Fitting a helical minibinder to a stress-response A/B barrel protein

A sheet of β-strands poses an awkward chemical problem for a binder. On this target, a stress-response A/B barrel domain-containing protein from Bacillota, the strands presented valines, a methionine and a tyrosine, bordered by charged side chains and a polar loop. A partner had to cover the greasy part while accommodating the polar groups around it.

The target sequence was: MIRHVVMWKFRPGTEAEQNRFFEGLRGLQGVIPQLLRCEVAVNVGKGNYDAVLVSDFASLQDLETYKNDPRHKAVSALCKSIREDRVAVDYEF

The starting binder, 85 residues long, was: MSDDDDSSNLRRLFEILNEAAEAARKAGGPEDFEEEFKEEVRRSGLPLSEELMATAAAMLEAFAKALRRRDDDDDDDDDDDDDDG

Here is the predicted structure of the unmutated complex.
């Protein structure tokens, strides 16, 4: 099993776009078969990162298939338009 | 609606991470970050299942990776990838 963890910092004033991005990510579950679990949490307090994604895949190959899915790429493009920073870790679990 | 909702636990863990990161930044280094995070997790009363512990470790690693980026002071811009989620 592979867990894909991502954290972002977003431009101030993009909350509506952020929510569309989070809804977009959550909407991929049940649509892209490789995405086994998708959880997004938002930091409402003081801190460095504004949101975190935790997502699960059966393998690195399945993660790559998910990354290349056009539905995922459309959601990712929205994030690129609003994010200022991104960090990710993939680990076997 | 239960207290064991994974989304609620993830949110609480993420808040603790951000608090520990702020404390470590004030203390001047990433080495204090892990200890601050562990202490805040213990103080929070958050149930520490194996799954939650693994998620915490991944968040720590992601944050440590970001700090190494800043310490290296290189123009390491790997955000041209297709993977934002």
């Amino acid at each position: 099993m592979i867990r894909h963890v991502v954290m972002w910092k977003f431009r101030p004033g993009t909350e509506a776009e952020q929510n569309r991005f989070f809804e977009g990510l959550r909407g991929l579950q049940g649509v892209i078969p490789q995405l086994l679990r998708c959880e997004v949490a938002v930091n409402v307090g003081k801190g460095n990162y504004d949101a975190v994604l935790v997502s699960d895949f059966a393998s690195l190959q399945d993660l790559e298939t998910y990354k290349n899915d056009p539905r995922h790429k459309a959601v990712s493009a929205l994030c690129k338009s609003i994010r200022e920073d991104r960090v990710a870790v993939d680990y076997e679990f | 609606m239960s207290d064991d909702d994974d989304s609620s636990n993830l949110r609480r863990l993420f808040e603790i991470l951000n608090e520990a990161a702020e404390a470590a930044r004030k203390a001047g280094g990433p080495e204090d970050f892990e200890e601050e995070f562990k202490e805040e997790v213990r103080r929070s009363g958050l149930p520490l299942s194996e799954e939650l512990m693994a998620t915490a470790a991944a968040m720590l690693e992601a944050f440590a990776k970001a700090l190494r980026r800043r310490d290296d002071d290189d123009d390491d811009d790997d955000d041209d990838d297709d993977d934002d989620g």

Nothing was measured in a laboratory, so every structure and every effect described here was computed.

The binder laid its first and third helices across the sheet, and its acidic tail reached toward the target's Arg83 and Arg86. Each mutant was made from, and compared with, the best design so far, called the incumbent. Mutations always refer to the binder.

We begin in the first helix with Phe14Tyr. The phenylalanine lay against the target's Met7, Val42, Asn43 and the stretch from Tyr49 to Val52. The mutant was predicted to bind far worse, and it could not be placed reliably on the target. The added hydroxyl probably found neither room nor a partner in this enclosed spot.

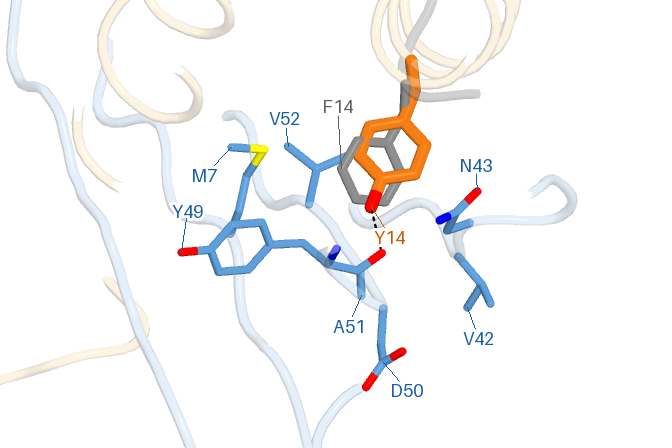
Phe14Tyr near target Met7, Tyr49 and Val52, with the old side chain gray, the new one orange and target residues blue. Throughout, dashed lines are the polar contacts of just the one model drawn; the description keeps to bonds found in a majority of the models.

Asn18Ala came with Lys65Arg. Both original residues hydrogen-bonded to target backbone, Asn18 at Asn48 and Tyr49, and Lys65 at Ala88. The result was a large predicted loss, with no trustworthy binding geometry. Alanine cannot make the asparagine's bonds, a plausible cause, although the arginine may have contributed.

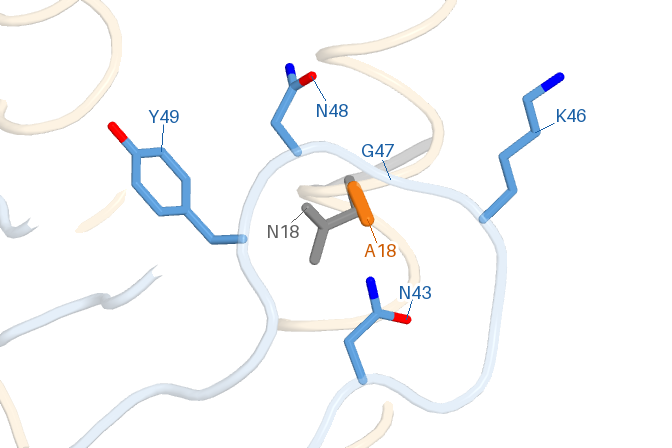
Asn18Ala beside target Gly47, Asn48 and Tyr49, with the mutant laid onto the earlier design's pose.

Leu10Phe enlarged a first-helix residue that rested on the target's Glu39, Ala41, Val52 and Val54. This was computed to be unfavorable. The ring kept the nonpolar contacts but left Glu39, and a new hydrogen bond from binder Thr55 to target Tyr91 did not compensate. A flat ring may suit this patch less well than a branched chain.

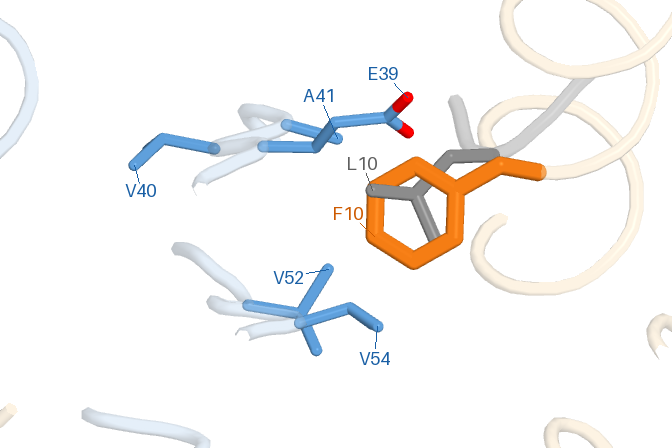
Leu10Phe among target Glu39, Ala41, Val52 and Val54.

Leu17Ile and Glu51Gln were tried together. Leu17 touched the target's Met7, while Glu51, in the third helix, formed salt bridges with target Arg3 and Arg37. The mutant was expected to be a weaker binder, and its position on the target was uncertain. Either the lost charge or the altered branching could have been responsible.

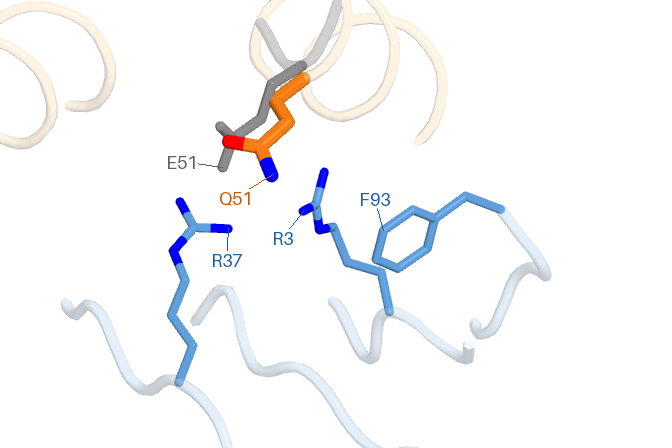
Glu51Gln with target Arg3, Arg37 and Phe93.

Asp6Arg was combined with Phe14Leu. Asp6 sat close to the like charge of target Glu39, and Phe14 occupied its site between Met7, Asn43 and Val52. The pair was predicted to be beneficial and became the incumbent. Arg6 made a salt bridge with Glu39, though it also neared target Arg37. Leu14 retained Asn43, Ala51 and Val52, while binder Met59 took up contact with Met7. Turning repulsion into attraction is an appealing explanation, but the two mutations could not be credited separately.

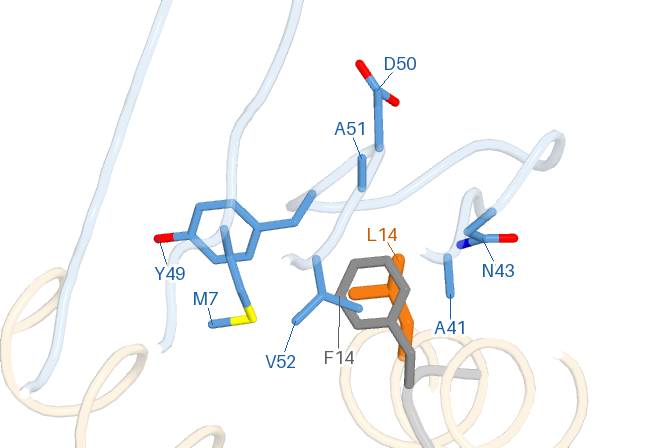
Phe14Leu amid target Met7, Asn43, Ala51 and Val52.

Out in the tail, Asp83Tyr replaced a residue that leaned on target Lys67 and made a backbone hydrogen bond with Arg86. It was predicted to be neutral, so the incumbent stayed. Tyrosine kept both interactions and reached target His72, while binder Arg70 lost its salt bridge to target Asp85. A bond made through backbone may care little about the side chain.

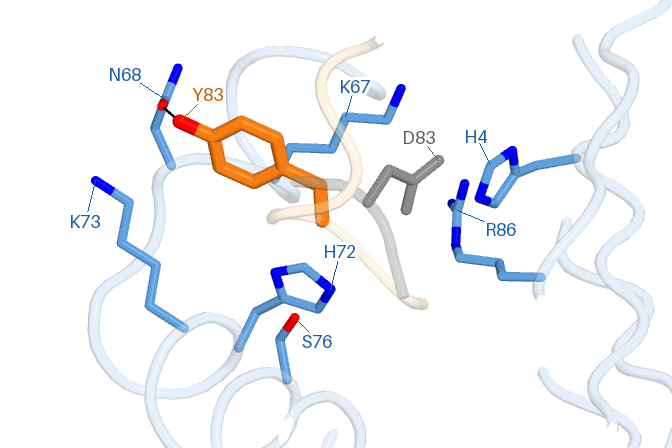
Asp83Tyr near target Lys67, His72 and Arg86.

Leu14Lys and Phe63Tyr altered both helices. Leu14 contacted the target's Asn43, Ala51 and Val52, and Phe63 lay against Asn48 and Tyr49. Binding was predicted to be much worse, and no dependable complex emerged. Burying a lysine's charge beside alanine and valine would be costly, though the tyrosine's share was unknown.

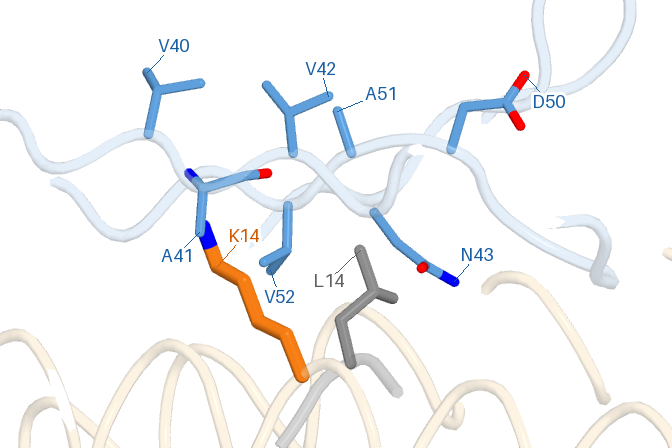
Leu14Lys near target Asn43, Ala51 and Val52, with the mutant superimposed on the earlier design's pose.

Glu51Asp shortened the acid that paired with target Arg3 and Arg37. Predicted binding was essentially unchanged, and the mutation was not kept. Aspartate preserved both salt bridges, and binder Asp81 picked up one with target Arg83. Side-chain length seemed to matter little while the charge remained.

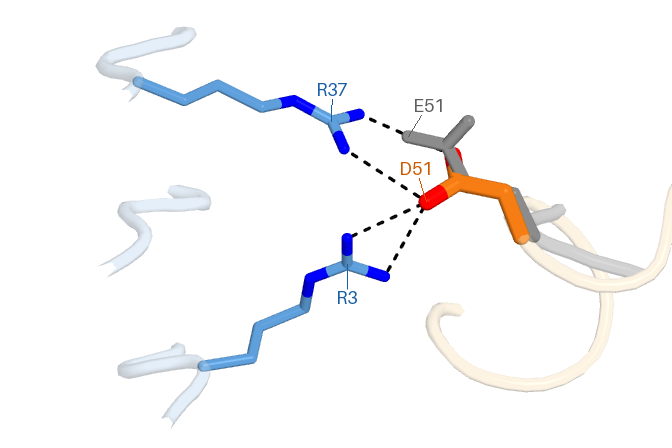
Glu51Asp with target Arg3 and Arg37.

Asp81Asn and Asp83Ser removed charge from the tail. Asp81 had no persistent partner, whereas Asp83 engaged target Lys67 and Arg86. The computed effect was negligible, leaving the incumbent in place. Ser83 maintained the aspartate's contacts, Asn81 grazed target Lys80 and Arg86, and binder Asp82 gained a backbone hydrogen bond with target Ser76. These two charges appeared dispensable.

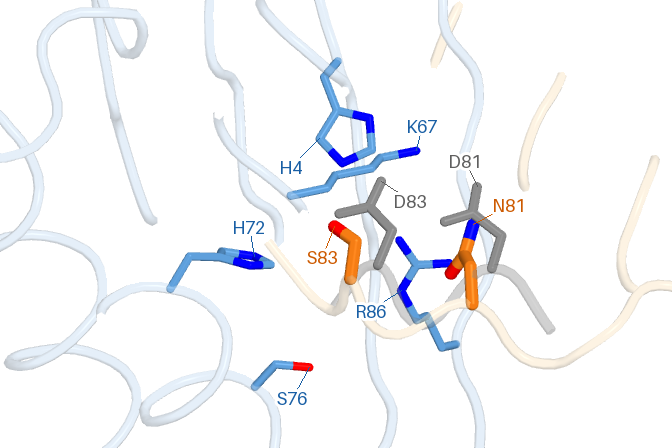
Asp83Ser and Asp81Asn near target Lys67, Ser76 and Arg86.

Asp3Met was paired with Leu14Met. Binder Asp3 was another acid near target Glu39, and Leu14 sat on Asn43, Ala51 and Val52. This mutant was predicted to be strongly deleterious. Met3 found no lasting contact, while Met14 kept the leucine's neighbors and added target Tyr49 and Asp50. The contacts did not explain the loss, a reminder that touching more need not mean fitting better.

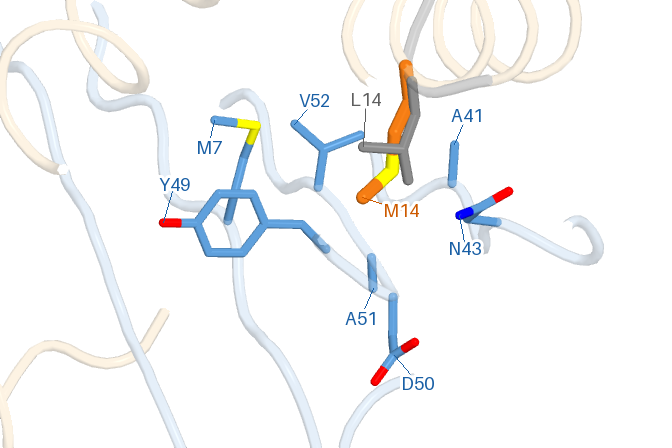
Leu14Met among target Asn43, Tyr49, Asp50, Ala51 and Val52.

Ser7Ile changed a first-helix residue that only brushed the target's Glu39, Val40 and Ala41. The mutant was predicted to bind better and took over as incumbent. Isoleucine settled against Glu39 and Ala41, probably extending the nonpolar surface of nearby Leu10 into space that serine had left unfilled. Here the predicted gain belonged to a single mutation.

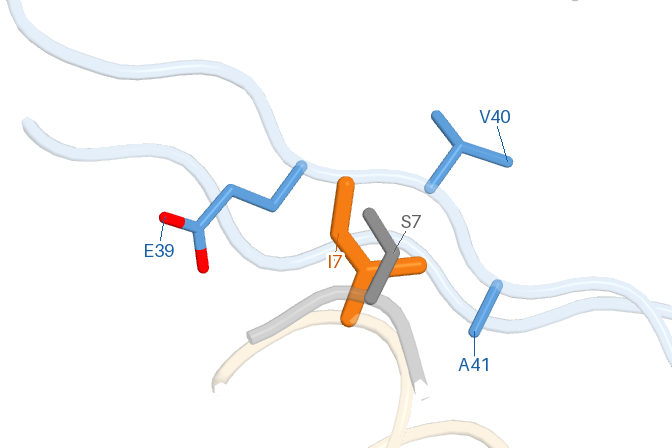
Ser7Ile beside target Glu39, Val40 and Ala41.

Ala58Ser arrived with Asp82Leu. Ala58, in the third helix, nestled against target Val5 and Tyr91, while Asp82 merely skimmed target Arg83. The combination was computed to be highly unfavorable and gave no convincing arrangement of the two chains. A hydroxyl in the alanine's nonpolar niche was the likelier culprit, but the tail mutation could not be excluded.

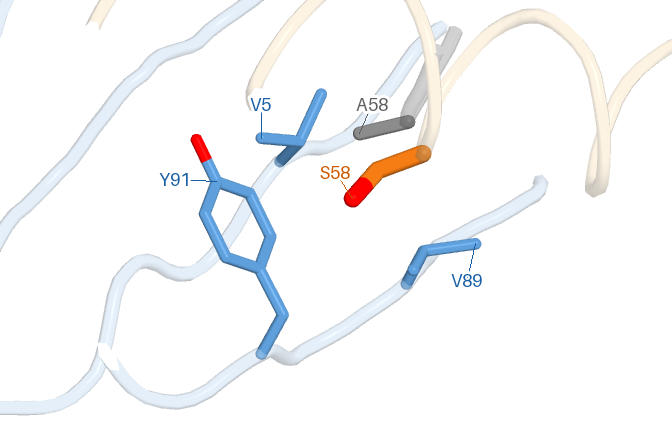
Ala58Ser near target Val5, Val89 and Tyr91, with the mutant placed on the earlier design's pose.

Asp3Arg and Asp84Ser changed opposite ends of the binder. Asp3 still lay near target Glu39. Asp84 was heavily engaged, with hydrogen bonds to target Trp8 and Ser76, salt bridges to Arg83 and Arg86, and contact with Phe21 and Cys79. The outcome was a predicted gain, and this mutant became the incumbent.

Ser84 only lightly touched its surroundings, including target Trp8, Phe21 and Leu25, and the binder's new Arg3 lay near the like charge of target Arg26. Binder Ala66 gained contact with target Val87, while Glu51 lost its salt bridge to target Arg3. These contacts offered no clear explanation. Removing an acid from beside Glu39, or from partly nonpolar surroundings at position 84, might have helped.

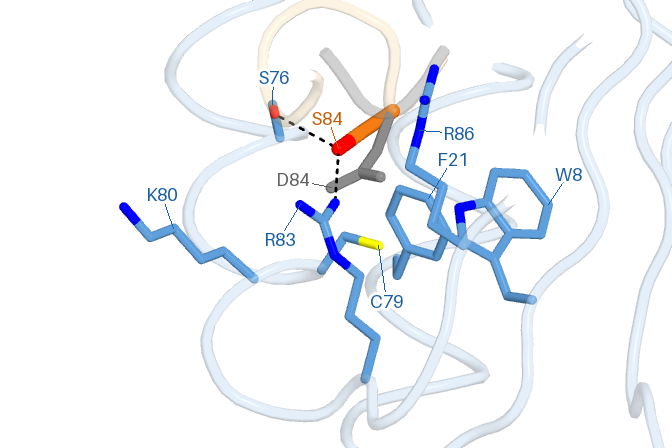
Asp84Ser among target Trp8, Phe21, Ser76, Arg83 and Arg86.

Gly85Ser added a side chain to the binder's terminal residue, which made a backbone hydrogen bond with target Tyr66. The mutant was predicted to bind about as well and was not adopted. Ser85 held no regular contact, and binder Asp83 came away from target Arg86, suggesting that these tail interactions contributed little.

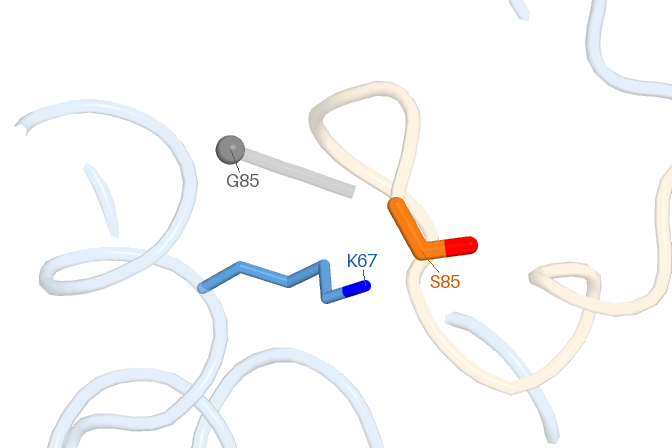
Gly85Ser near target Lys67, with the old binder laid onto the new pose.

Gly85Ser was then tried alongside Asp71Glu. The glycine had its bond to target Tyr66, and Asp71, in the third helix, had no consistent contact. This too was predicted to be neutral, and the incumbent remained. Glu71 stayed unengaged, Ser85 now rested on Tyr66, and binder Asp80 and Asp82 formed salt bridges with target Lys80 and Arg86, respectively. The tail could apparently trade partners with little consequence.

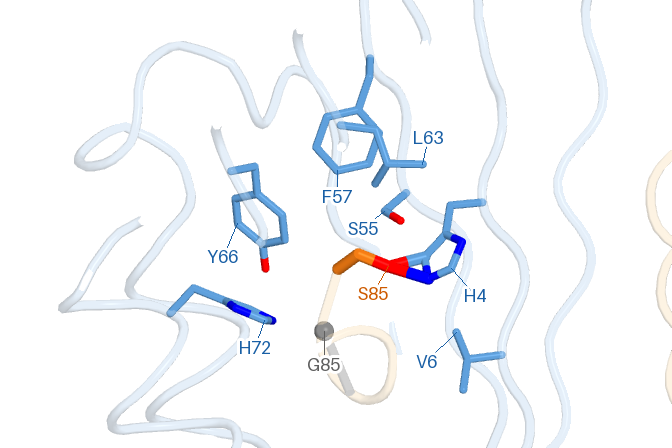
Gly85Ser near target His4, Tyr66 and His72.

Leu14Tyr and Ala62Val added bulk to both helices. Leu14 met the target's Asn43, Ala51 and Val52, and Ala62 faced Val87 and Val89. The mutant was expected to be a far weaker binder, with no well-defined placement. Tyrosine at position 14 had already caused a large predicted loss on its own, so this result said little about the valine.

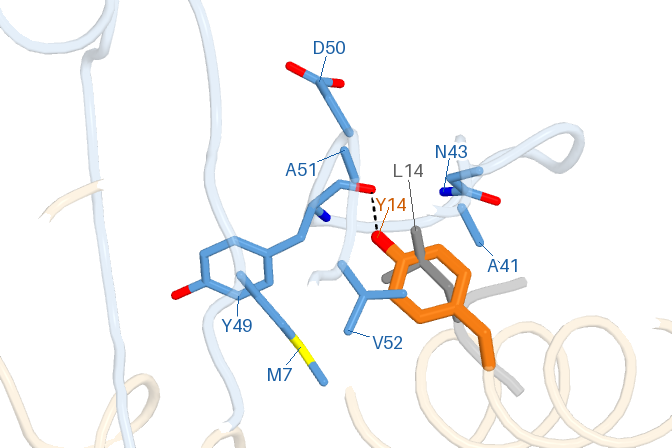
Leu14Tyr amid target Met7, Asn43, Tyr49 and Val52.

Leu14Gln and Glu15Pro changed adjacent residues, the leucine seated on target Asn43, Ala51 and Val52 and the glutamate just reaching Asn43. A large loss was predicted, and how the chains would meet was unresolved. Glutamine would bring a polar amide into a largely nonpolar site, and proline tends to break a helix, so either might have sufficed.

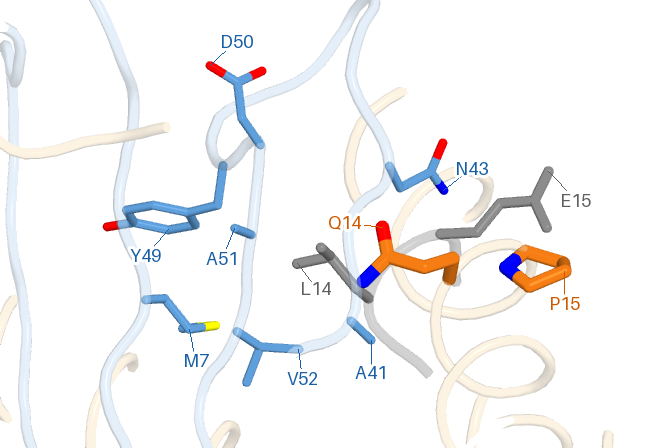
Leu14Gln and Glu15Pro near target Asn43, Ala51 and Val52, with the mutant overlaid on the earlier design's pose.

The best design overall therefore carried Asp3Arg, Asp6Arg, Ser7Ile, Phe14Leu and Asp84Ser. It was predicted to bind far better than the starting design, with a confidently modelled interface.

Its sequence was: MSRDDRISNLRRLLEILNEAAEAARKAGGPEDFEEEFKEEVRRSGLPLSEELMATAAAMLEAFAKALRRRDDDDDDDDDDDDDSG

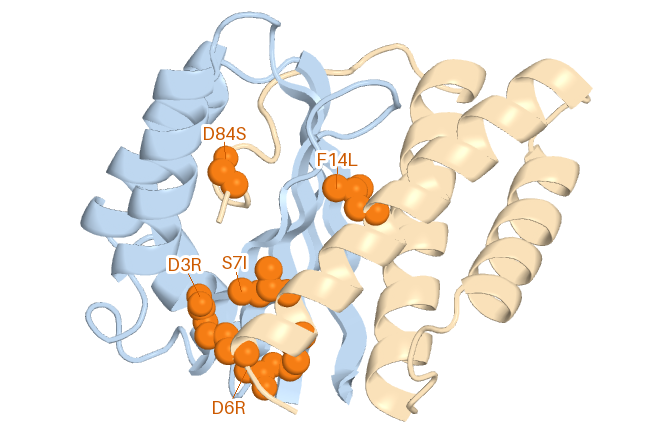
The whole final complex, with the target pale blue, the binder pale orange and the side chains that differ from the start as orange spheres.

What did this target want? The predictions favored branched, nonpolar side chains along the binder's first helix, with Ile7, Leu10 and Leu14 covering target Ala41, Ala51, Val52 and Val54, and Leu17 joining Met59 on target Met7. They disfavored phenylalanine at position 10 and tyrosine at 14. Lysine, glutamine and methionine at 14 also accompanied large predicted losses, though always with a second mutation. In the third helix, the favored designs kept small alanines at 58 and 62 against target Val5, Val87, Val89 and Tyr91, and Phe63 against Tyr49, although none was tested alone.

Around that core, the predictions favored designs with arginine in place of acid at binder positions 3 and 6, the latter pairing with target Glu39. They retained an acid of either length at 51, facing target Arg37, and the hydrogen bonds from Asn18 and Lys65 to target backbone. Extra contacts in the tail brought no predicted benefit, and the best design did without the salt bridges of Asp84. Above all, the predictions favored a close nonpolar fit to the sheet, with polar groups kept to its rim.